# Side-chain changes in a minibinder against acylphosphatase

Target, acylphosphatase: MQAEVVVQGVVQGVGYRFFVLNQARLFDIKGYVRNLPDGSVEVVAEGEKGIVKDFVDRLRIGPLSAHVTGIDVKWHEKDSGFTEFRLRY

Starting binder: NKKRRKKKFESEEEMERDREDFLADYEPSKRVAAQIRIMFRLAYEMGVPGELLYKDLRNMVELDRRRRRRARR

Predicted complex (target, then binder):
Amino acid sequence: MQAEVVVQGVVQGVGYRFFVLNQARLFDIKGYVRNLPDGSVEVVAEGEKGIVKDFVDRLRIGPLSAHVTGIDVKWHEKDSGFTEFRLRY
Amino acid sequence: NKKRRKKKFESEEEMERDREDFLADYEPSKRVAAQIRIMFRLAYEMGVPGELLYKDLRNMVELDRRRRRRARR
Repeated sequence: MQAEVVVQGVVQGVGYRFFVLNQARLFDIKGYVRNLPDGSVEVVAEGEKGIVKDFVDRLRIGPLSAHVTGIDVKWHEKDSGFTEFRLRY
Repeated sequence: NKKRRKKKFESEEEMERDREDFLADYEPSKRVAAQIRIMFRLAYEMGVPGELLYKDLRNMVELDRRRRRRARR
């Protein structure tokens, strides 16, 4: 199961990507997180279906300094072969 | 010298020293300081380049200071 997530709000420059890294480590999620040019954050998450769903639910929370105003999720049944979770630039 | 500004932390001791120096210099609120400690740990453990870490940290401290100045008056 793969989720492609775009998070909108005050989410860049506020430690949001570090929050995502920590959650991915705790849930054993593979994929990546990166800042998008429009000010949003992209997260691609691969793992077991229920775990990926729980992980995505956590992304709406974010760290103290962030303010999430919207979250768009696309679900795919594909395996891109991620072996770790990385911050991409 | 410029190449080294983008380096990962090389040891836990380096990360801890830089963290405490940062916190002493900026004196963020208690809640923001706790978040900053987590971010330093993650940067060391997951190999995030320091420049990406400090970019977020400086912005977070600036936002925290603006909030605190407004609350005083």

All structures and outcomes described here were predicted by a model, and none was measured experimentally.

## 1. Asp56→Phe

Asp56→Phe, in helix 4 of the binder, was predicted to be strongly deleterious. The aspartate had rested against target Gly13, hydrogen-bonded to the Gly15 backbone and formed a salt bridge with Arg17. Phenylalanine offers neither the charge nor the acceptor oxygens, which probably explained the result, although the variant could not be placed reliably on the target. The starting design remained the incumbent.

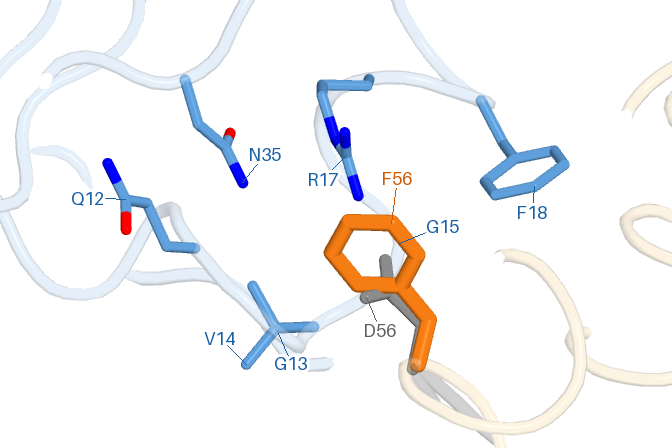
Asp56→Phe laid onto the earlier design's pose, with the old side chain in gray, the new one in orange and target residues, including Gly13, Gly15 and Arg17, in blue. Each close-up shows one of several predicted models, with close polar atoms joined by dashes; the text follows the consensus of the predictions, so the two can differ.

## 2. Arg31→Leu

In helix 3, Arg31→Leu was predicted to be neutral and was not kept. Both side chains lay against target Leu64, suggesting that this contact needed only a stretch of hydrocarbon, which either residue could supply.

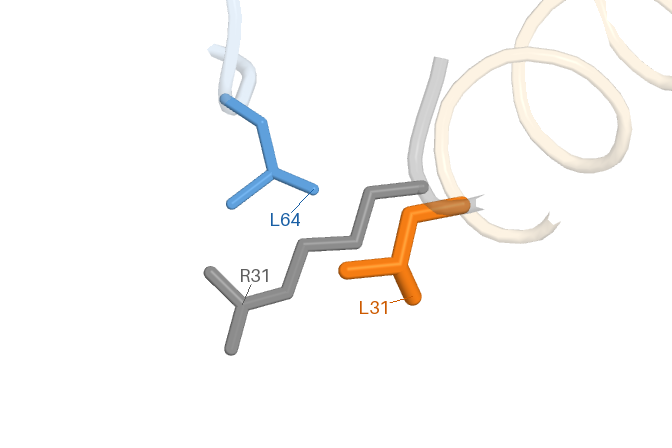
Arg31→Leu beside target Leu64.

## 3. Asn59→Gln

The helix 4 change Asn59→Gln was computed to be highly unfavorable. Asparagine had hydrogen-bonded to the backbone of target Gly13, whereas glutamine merely leaned against that residue. Binder Gln35 and Asp56 also lost their hydrogen bonds to the target backbone, at Val14 and Gly15 respectively, although some new packing appeared nearby. An extra methylene was apparently enough to put the polar contacts along this loop out of register.

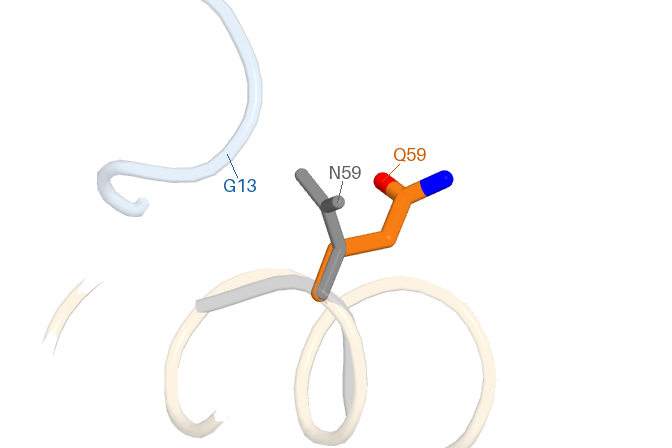
Asn59→Gln near target Gly13, with the old binder laid onto the new pose.

## 4. Leu53→Phe

A strongly deleterious effect was predicted for Leu53→Phe, also in helix 4. The ring met target Phe18 just as leucine had, and the binder gained packing elsewhere, but its Gln35 lost the hydrogen bond to the target's Val14 backbone. The larger side chain may have nudged the binder out of its preferred seating.

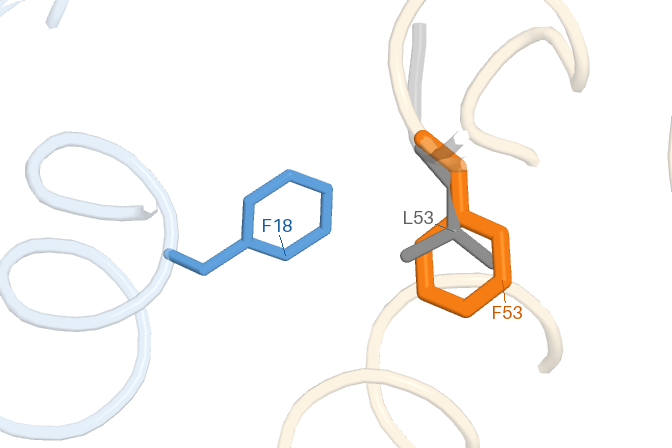
Leu53→Phe next to target Phe18.

## 5. Leu42→Tyr

Leu42→Tyr, in helix 3, was computed to be very unfavorable. Tyrosine preserved the leucine's contacts with Phe18 and Asn22 on the target helix and added a hydrogen bond to Asn22. However, binder Met46 came away from target Leu21, and binder Gln35 lost its bond to the target's Val14 backbone. Accommodating the ring seemed to cost more than the new hydrogen bond returned.

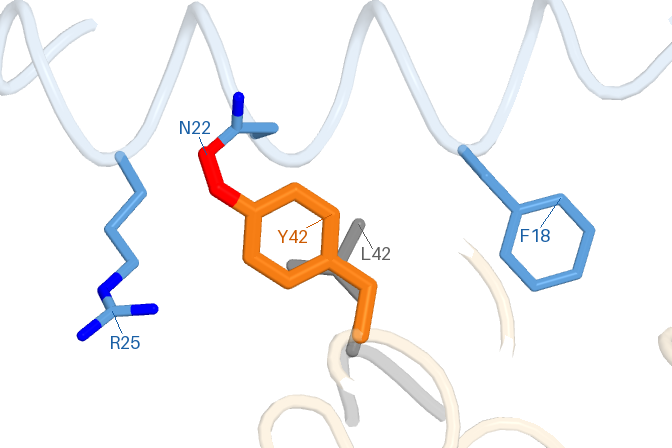
Leu42→Tyr with target Phe18, Asn22 and Arg25.

## 6. Leu42→Trp

At the same position, Leu42→Trp was predicted to be deleterious, leaving the starting design as the incumbent. The indole contacted target Phe18, Phe19 and Asn22 and hydrogen-bonded to Asn22. Meanwhile, binder Arg31 left target Leu64, and binder Gln35 lost its hydrogen bonds to the target's Val14 backbone and Ser65. Bulk again appeared to unsettle helix 3, though the contacts did not explain why tryptophan fared less badly than tyrosine.

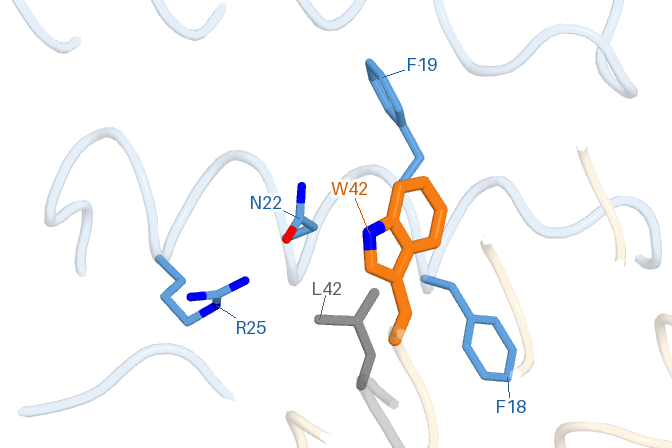
Leu42→Trp among target Phe18, Phe19, Asn22 and Arg25.

## 7. Val48→Ile

Val48→Ile, in the loop between helices 3 and 4, was predicted to be beneficial, and this variant became the incumbent. Isoleucine kept the valine's contact with target Phe18, and binder Ile38 now settled against target Asn22. The added carbon plausibly filled the space beside Phe18 more completely, although the Ile38 contact may also have contributed.

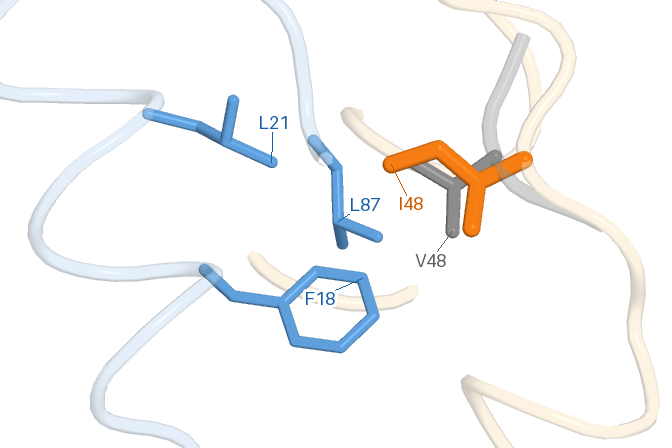
Val48→Ile with target Phe18, Leu21 and Leu87.

## 8. Ile48→Leu

Against the new incumbent, Ile48→Leu was predicted to be neutral, so isoleucine stayed. Leucine also sat against target Phe18, and a new contact between binder Leu52 and target Leu87 brought no evident advantage. Taken with the valine result, this suggested that aliphatic volume mattered more here than where the side chain branched.

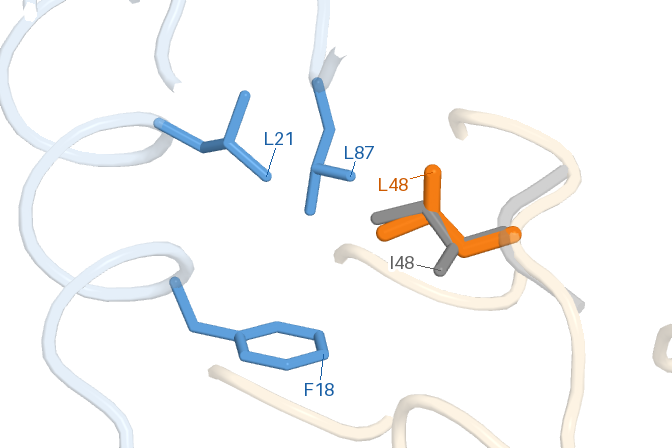
Ile48→Leu near target Phe18, Leu21 and Leu87.

## 9. Met46→Gln

Met46→Gln, near the end of helix 3, was computed to be favorable and joined Ile48 in the incumbent. Methionine had simply rested on target Leu21. Glutamine retained that contact and hydrogen-bonded to the backbone of target Phe85 and Leu87, while its own backbone bonded to target Arg86. Binder Ile48 also reached target Leu87.

A side-chain amide can both donate and accept hydrogen bonds, which makes it a good partner for an exposed stretch of main chain. The gain probably came from engaging the target's C-terminal loop in this way without giving up the existing packing.

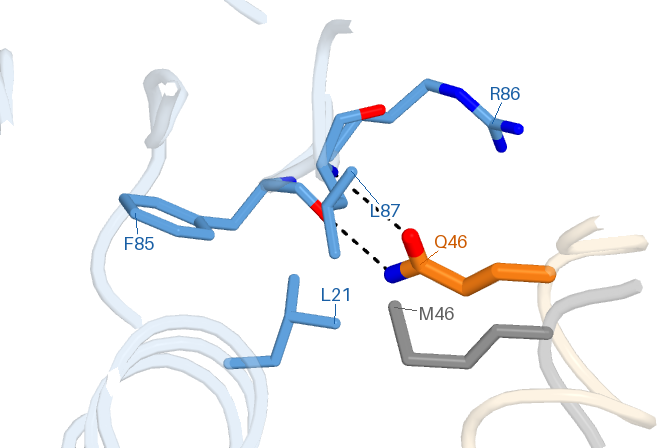
Met46→Gln with target Leu21, Phe85, Arg86 and Leu87.

## 10. Met60→Gln

The same substitution in helix 4, Met60→Gln, was predicted to be deleterious. Methionine had made a nonpolar contact with target Val14, but glutamine only grazed Val14, Gly15 and Ser65. In contrast to position 46, the amide found no hydrogen-bond partner on the target, so hydrophobic packing was presumably surrendered for little return.

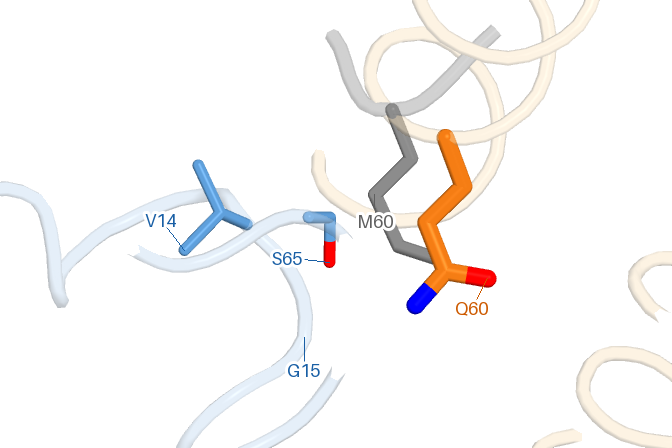
Met60→Gln beside target Val14, Gly15 and Ser65.

## 11. Arg67→Val

Farther along helix 4, Arg67→Val was computed to be unfavorable. Arginine had only brushed target Leu64, and valine made no lasting contact with the target. So small a difference hardly explained the outcome, and valine's low helix propensity or the loss of charge may have played a part.

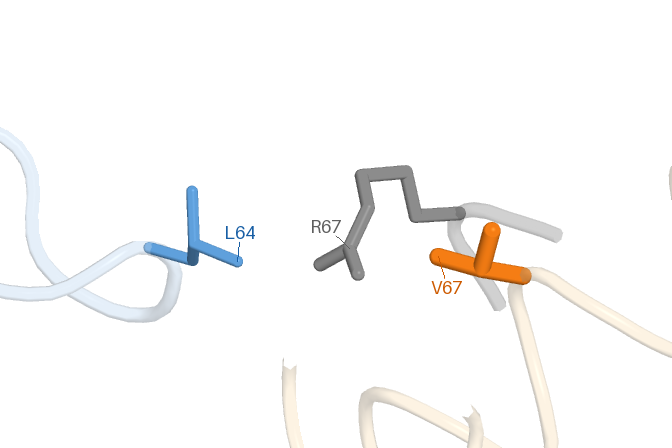
Arg67→Val and target Leu64.

## 12. Leu42→Tyr

Retried in the incumbent carrying Gln46 and Ile48, Leu42→Tyr was predicted to be deleterious. This time the ring lay against target Leu21, Asn22 and Arg25, made no hydrogen bond to the target and gave up the leucine's contact with Phe18. The details differed among the aromatic variants at this position, but all were consistent with a space better suited to leucine than to a large, flat ring.

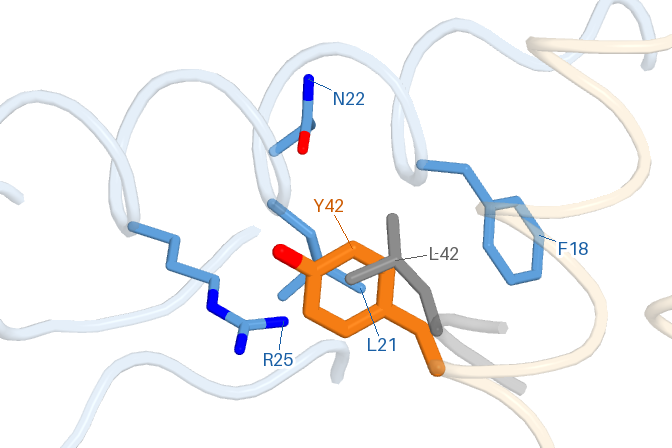
Leu42→Tyr among target Phe18, Leu21, Asn22 and Arg25.

## 13. Asp56→Gln

For Asp56→Gln, the computed outcome was strongly unfavorable. Glutamine hydrogen-bonded to the backbone of target Gly13, Val14 and Gly15 and touched Gly13 and Phe18, but the aspartate's salt bridge to target Arg17 was gone. More extensive hydrogen bonding did not make up the difference. Together with the phenylalanine variant, this pointed to a need for a short, negatively charged side chain.

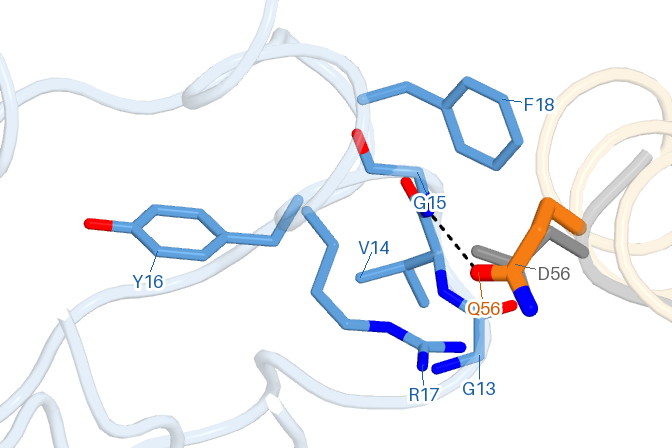
Asp56→Gln alongside the target segment from Gly13 to Phe18.

## 14. Asn59→Asp

Asn59→Asp was predicted to be severely deleterious. Aspartate stayed in contact with target Gly13 but lost the hydrogen bond to its backbone. Since aspartate has nearly the shape of asparagine yet cannot normally donate a side-chain hydrogen bond, the original amide was probably acting as a donor. The earlier glutamine result implied that this donor also needed a particular reach.

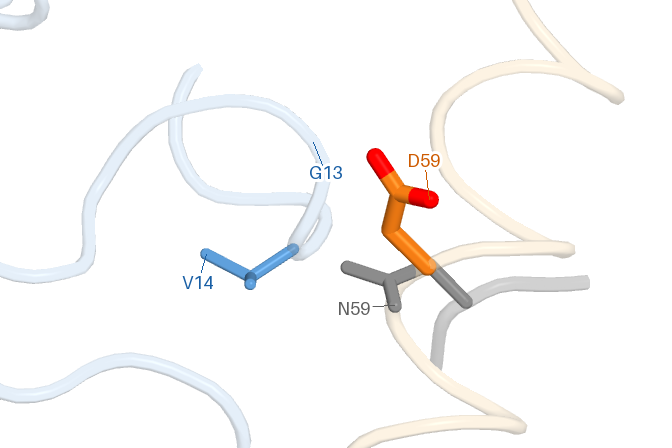
Asn59→Asp next to target Gly13 and Val14.

## 15. Ile38→Ala

Shortening a helix 3 side chain with Ile38→Ala was computed to be unfavorable. Isoleucine had leaned on target Asn22 in the incumbent, whereas alanine had no persistent partner on the target. That lost packing was the likely cost, and a new contact between binder Met60 and target Ser65 did not offset it.

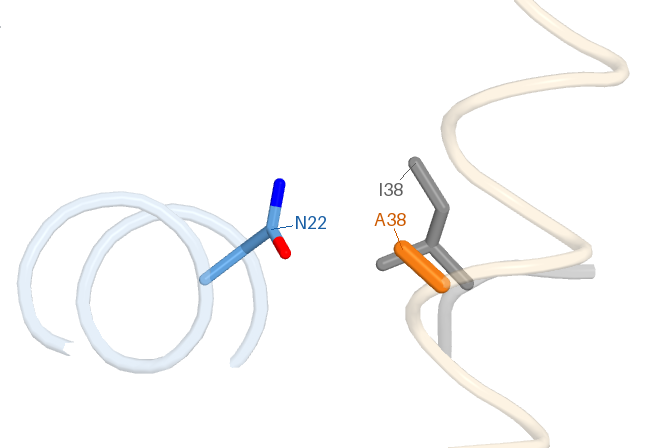
Ile38→Ala near target Asn22.

## 16. Leu52→Arg

A deleterious effect was predicted for Leu52→Arg in helix 4. Both residues lay against target Tyr89, so the contacts alone gave no explanation. One possibility was that a positive charge was poorly tolerated at a nonpolar contact near target Arg17.

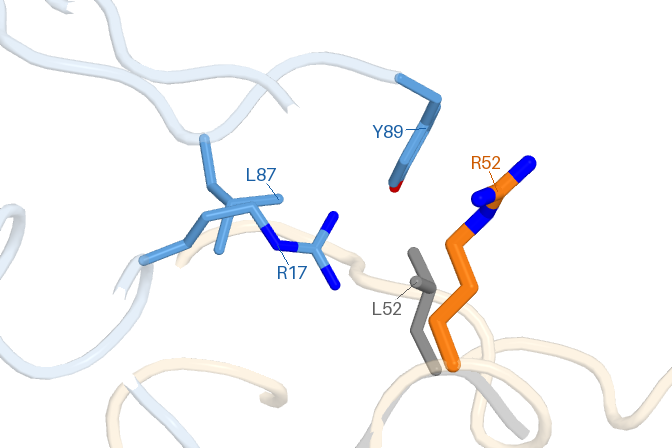
Leu52→Arg with target Arg17, Leu87 and Tyr89.

## 17. Gln35→Glu

Gln35→Glu, in helix 3, was predicted to be beneficial and was carried forward. Although the glutamine had made hydrogen bonds in the starting complex, in the incumbent it only skimmed target Pro63, Leu64 and Ser65. Glutamate nestled against Pro63 and hydrogen-bonded to the Leu64 backbone. A carboxylate is a strong acceptor for a backbone NH, which probably gave this loosely engaged position a better-defined hold on the loop.

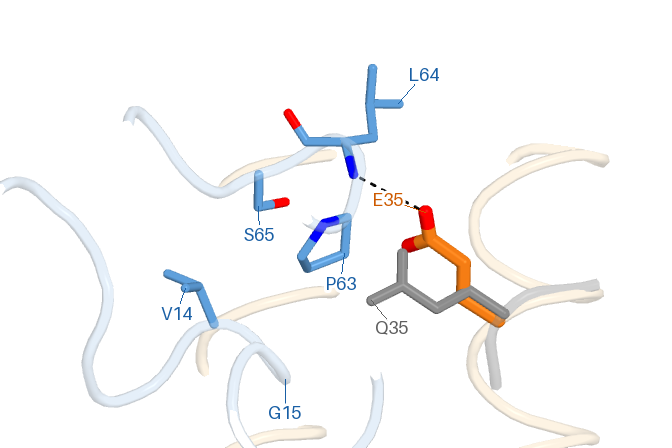
Gln35→Glu with target Val14, Gly15, Pro63, Leu64 and Ser65.

## The final design

The best design carried Gln35→Glu/Met46→Gln/Val48→Ile. It was computed to be far more favorable than the starting binder, and its interface was predicted with confidence.

Final binder: NKKRRKKKFESEEEMERDREDFLADYEPSKRVAAEIRIMFRLAYEQGIPGELLYKDLRNMVELDRRRRRRARR

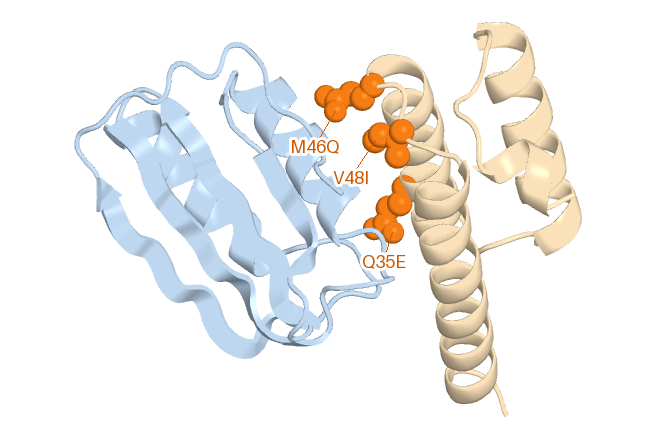
The whole final complex, with the target in pale blue, the binder in pale orange and the side chains of Gln35→Glu/Met46→Gln/Val48→Ile as orange spheres.

## What this target wants from a binder

At the target's Gly13 to Arg17 segment, the predictions favored short, precisely matched polar side chains: binder Asp56 for the Gly15 backbone and Arg17, and binder Asn59 for the Gly13 backbone. Every replacement tried at these positions, however conservative, carried a large predicted penalty.

Around target Phe18, they favored medium-sized nonpolar residues. Binder Met39, Leu42, Ile48 and Leu53 surrounded the ring, and position 48 did better with isoleucine than valine and about equally well with leucine. On the flanks, binder Ile38, Leu52 and Met60 were worth keeping against target Asn22, Tyr89 and Val14, respectively.

The target's other loops rewarded partners for their backbone, with binder Gln46 favored at Phe85 to Leu87 and binder Glu35 at Leu64. Binder Arg67, which in the final model met target Leu64 and hydrogen-bonded to Ser65, was preferred to valine, while position 31 accepted arginine or leucine. Binder Glu45, paired with target Arg25, and binder Pro49, against target Tyr89, went untested, as did binder Met39.

The predictions argued against aromatic rings at binder positions 42 and 53, arginine at 52, glutamine at 60 and truncation at 38. They favored new hydrogen bonds where the existing packing and charge pairing survived alongside them.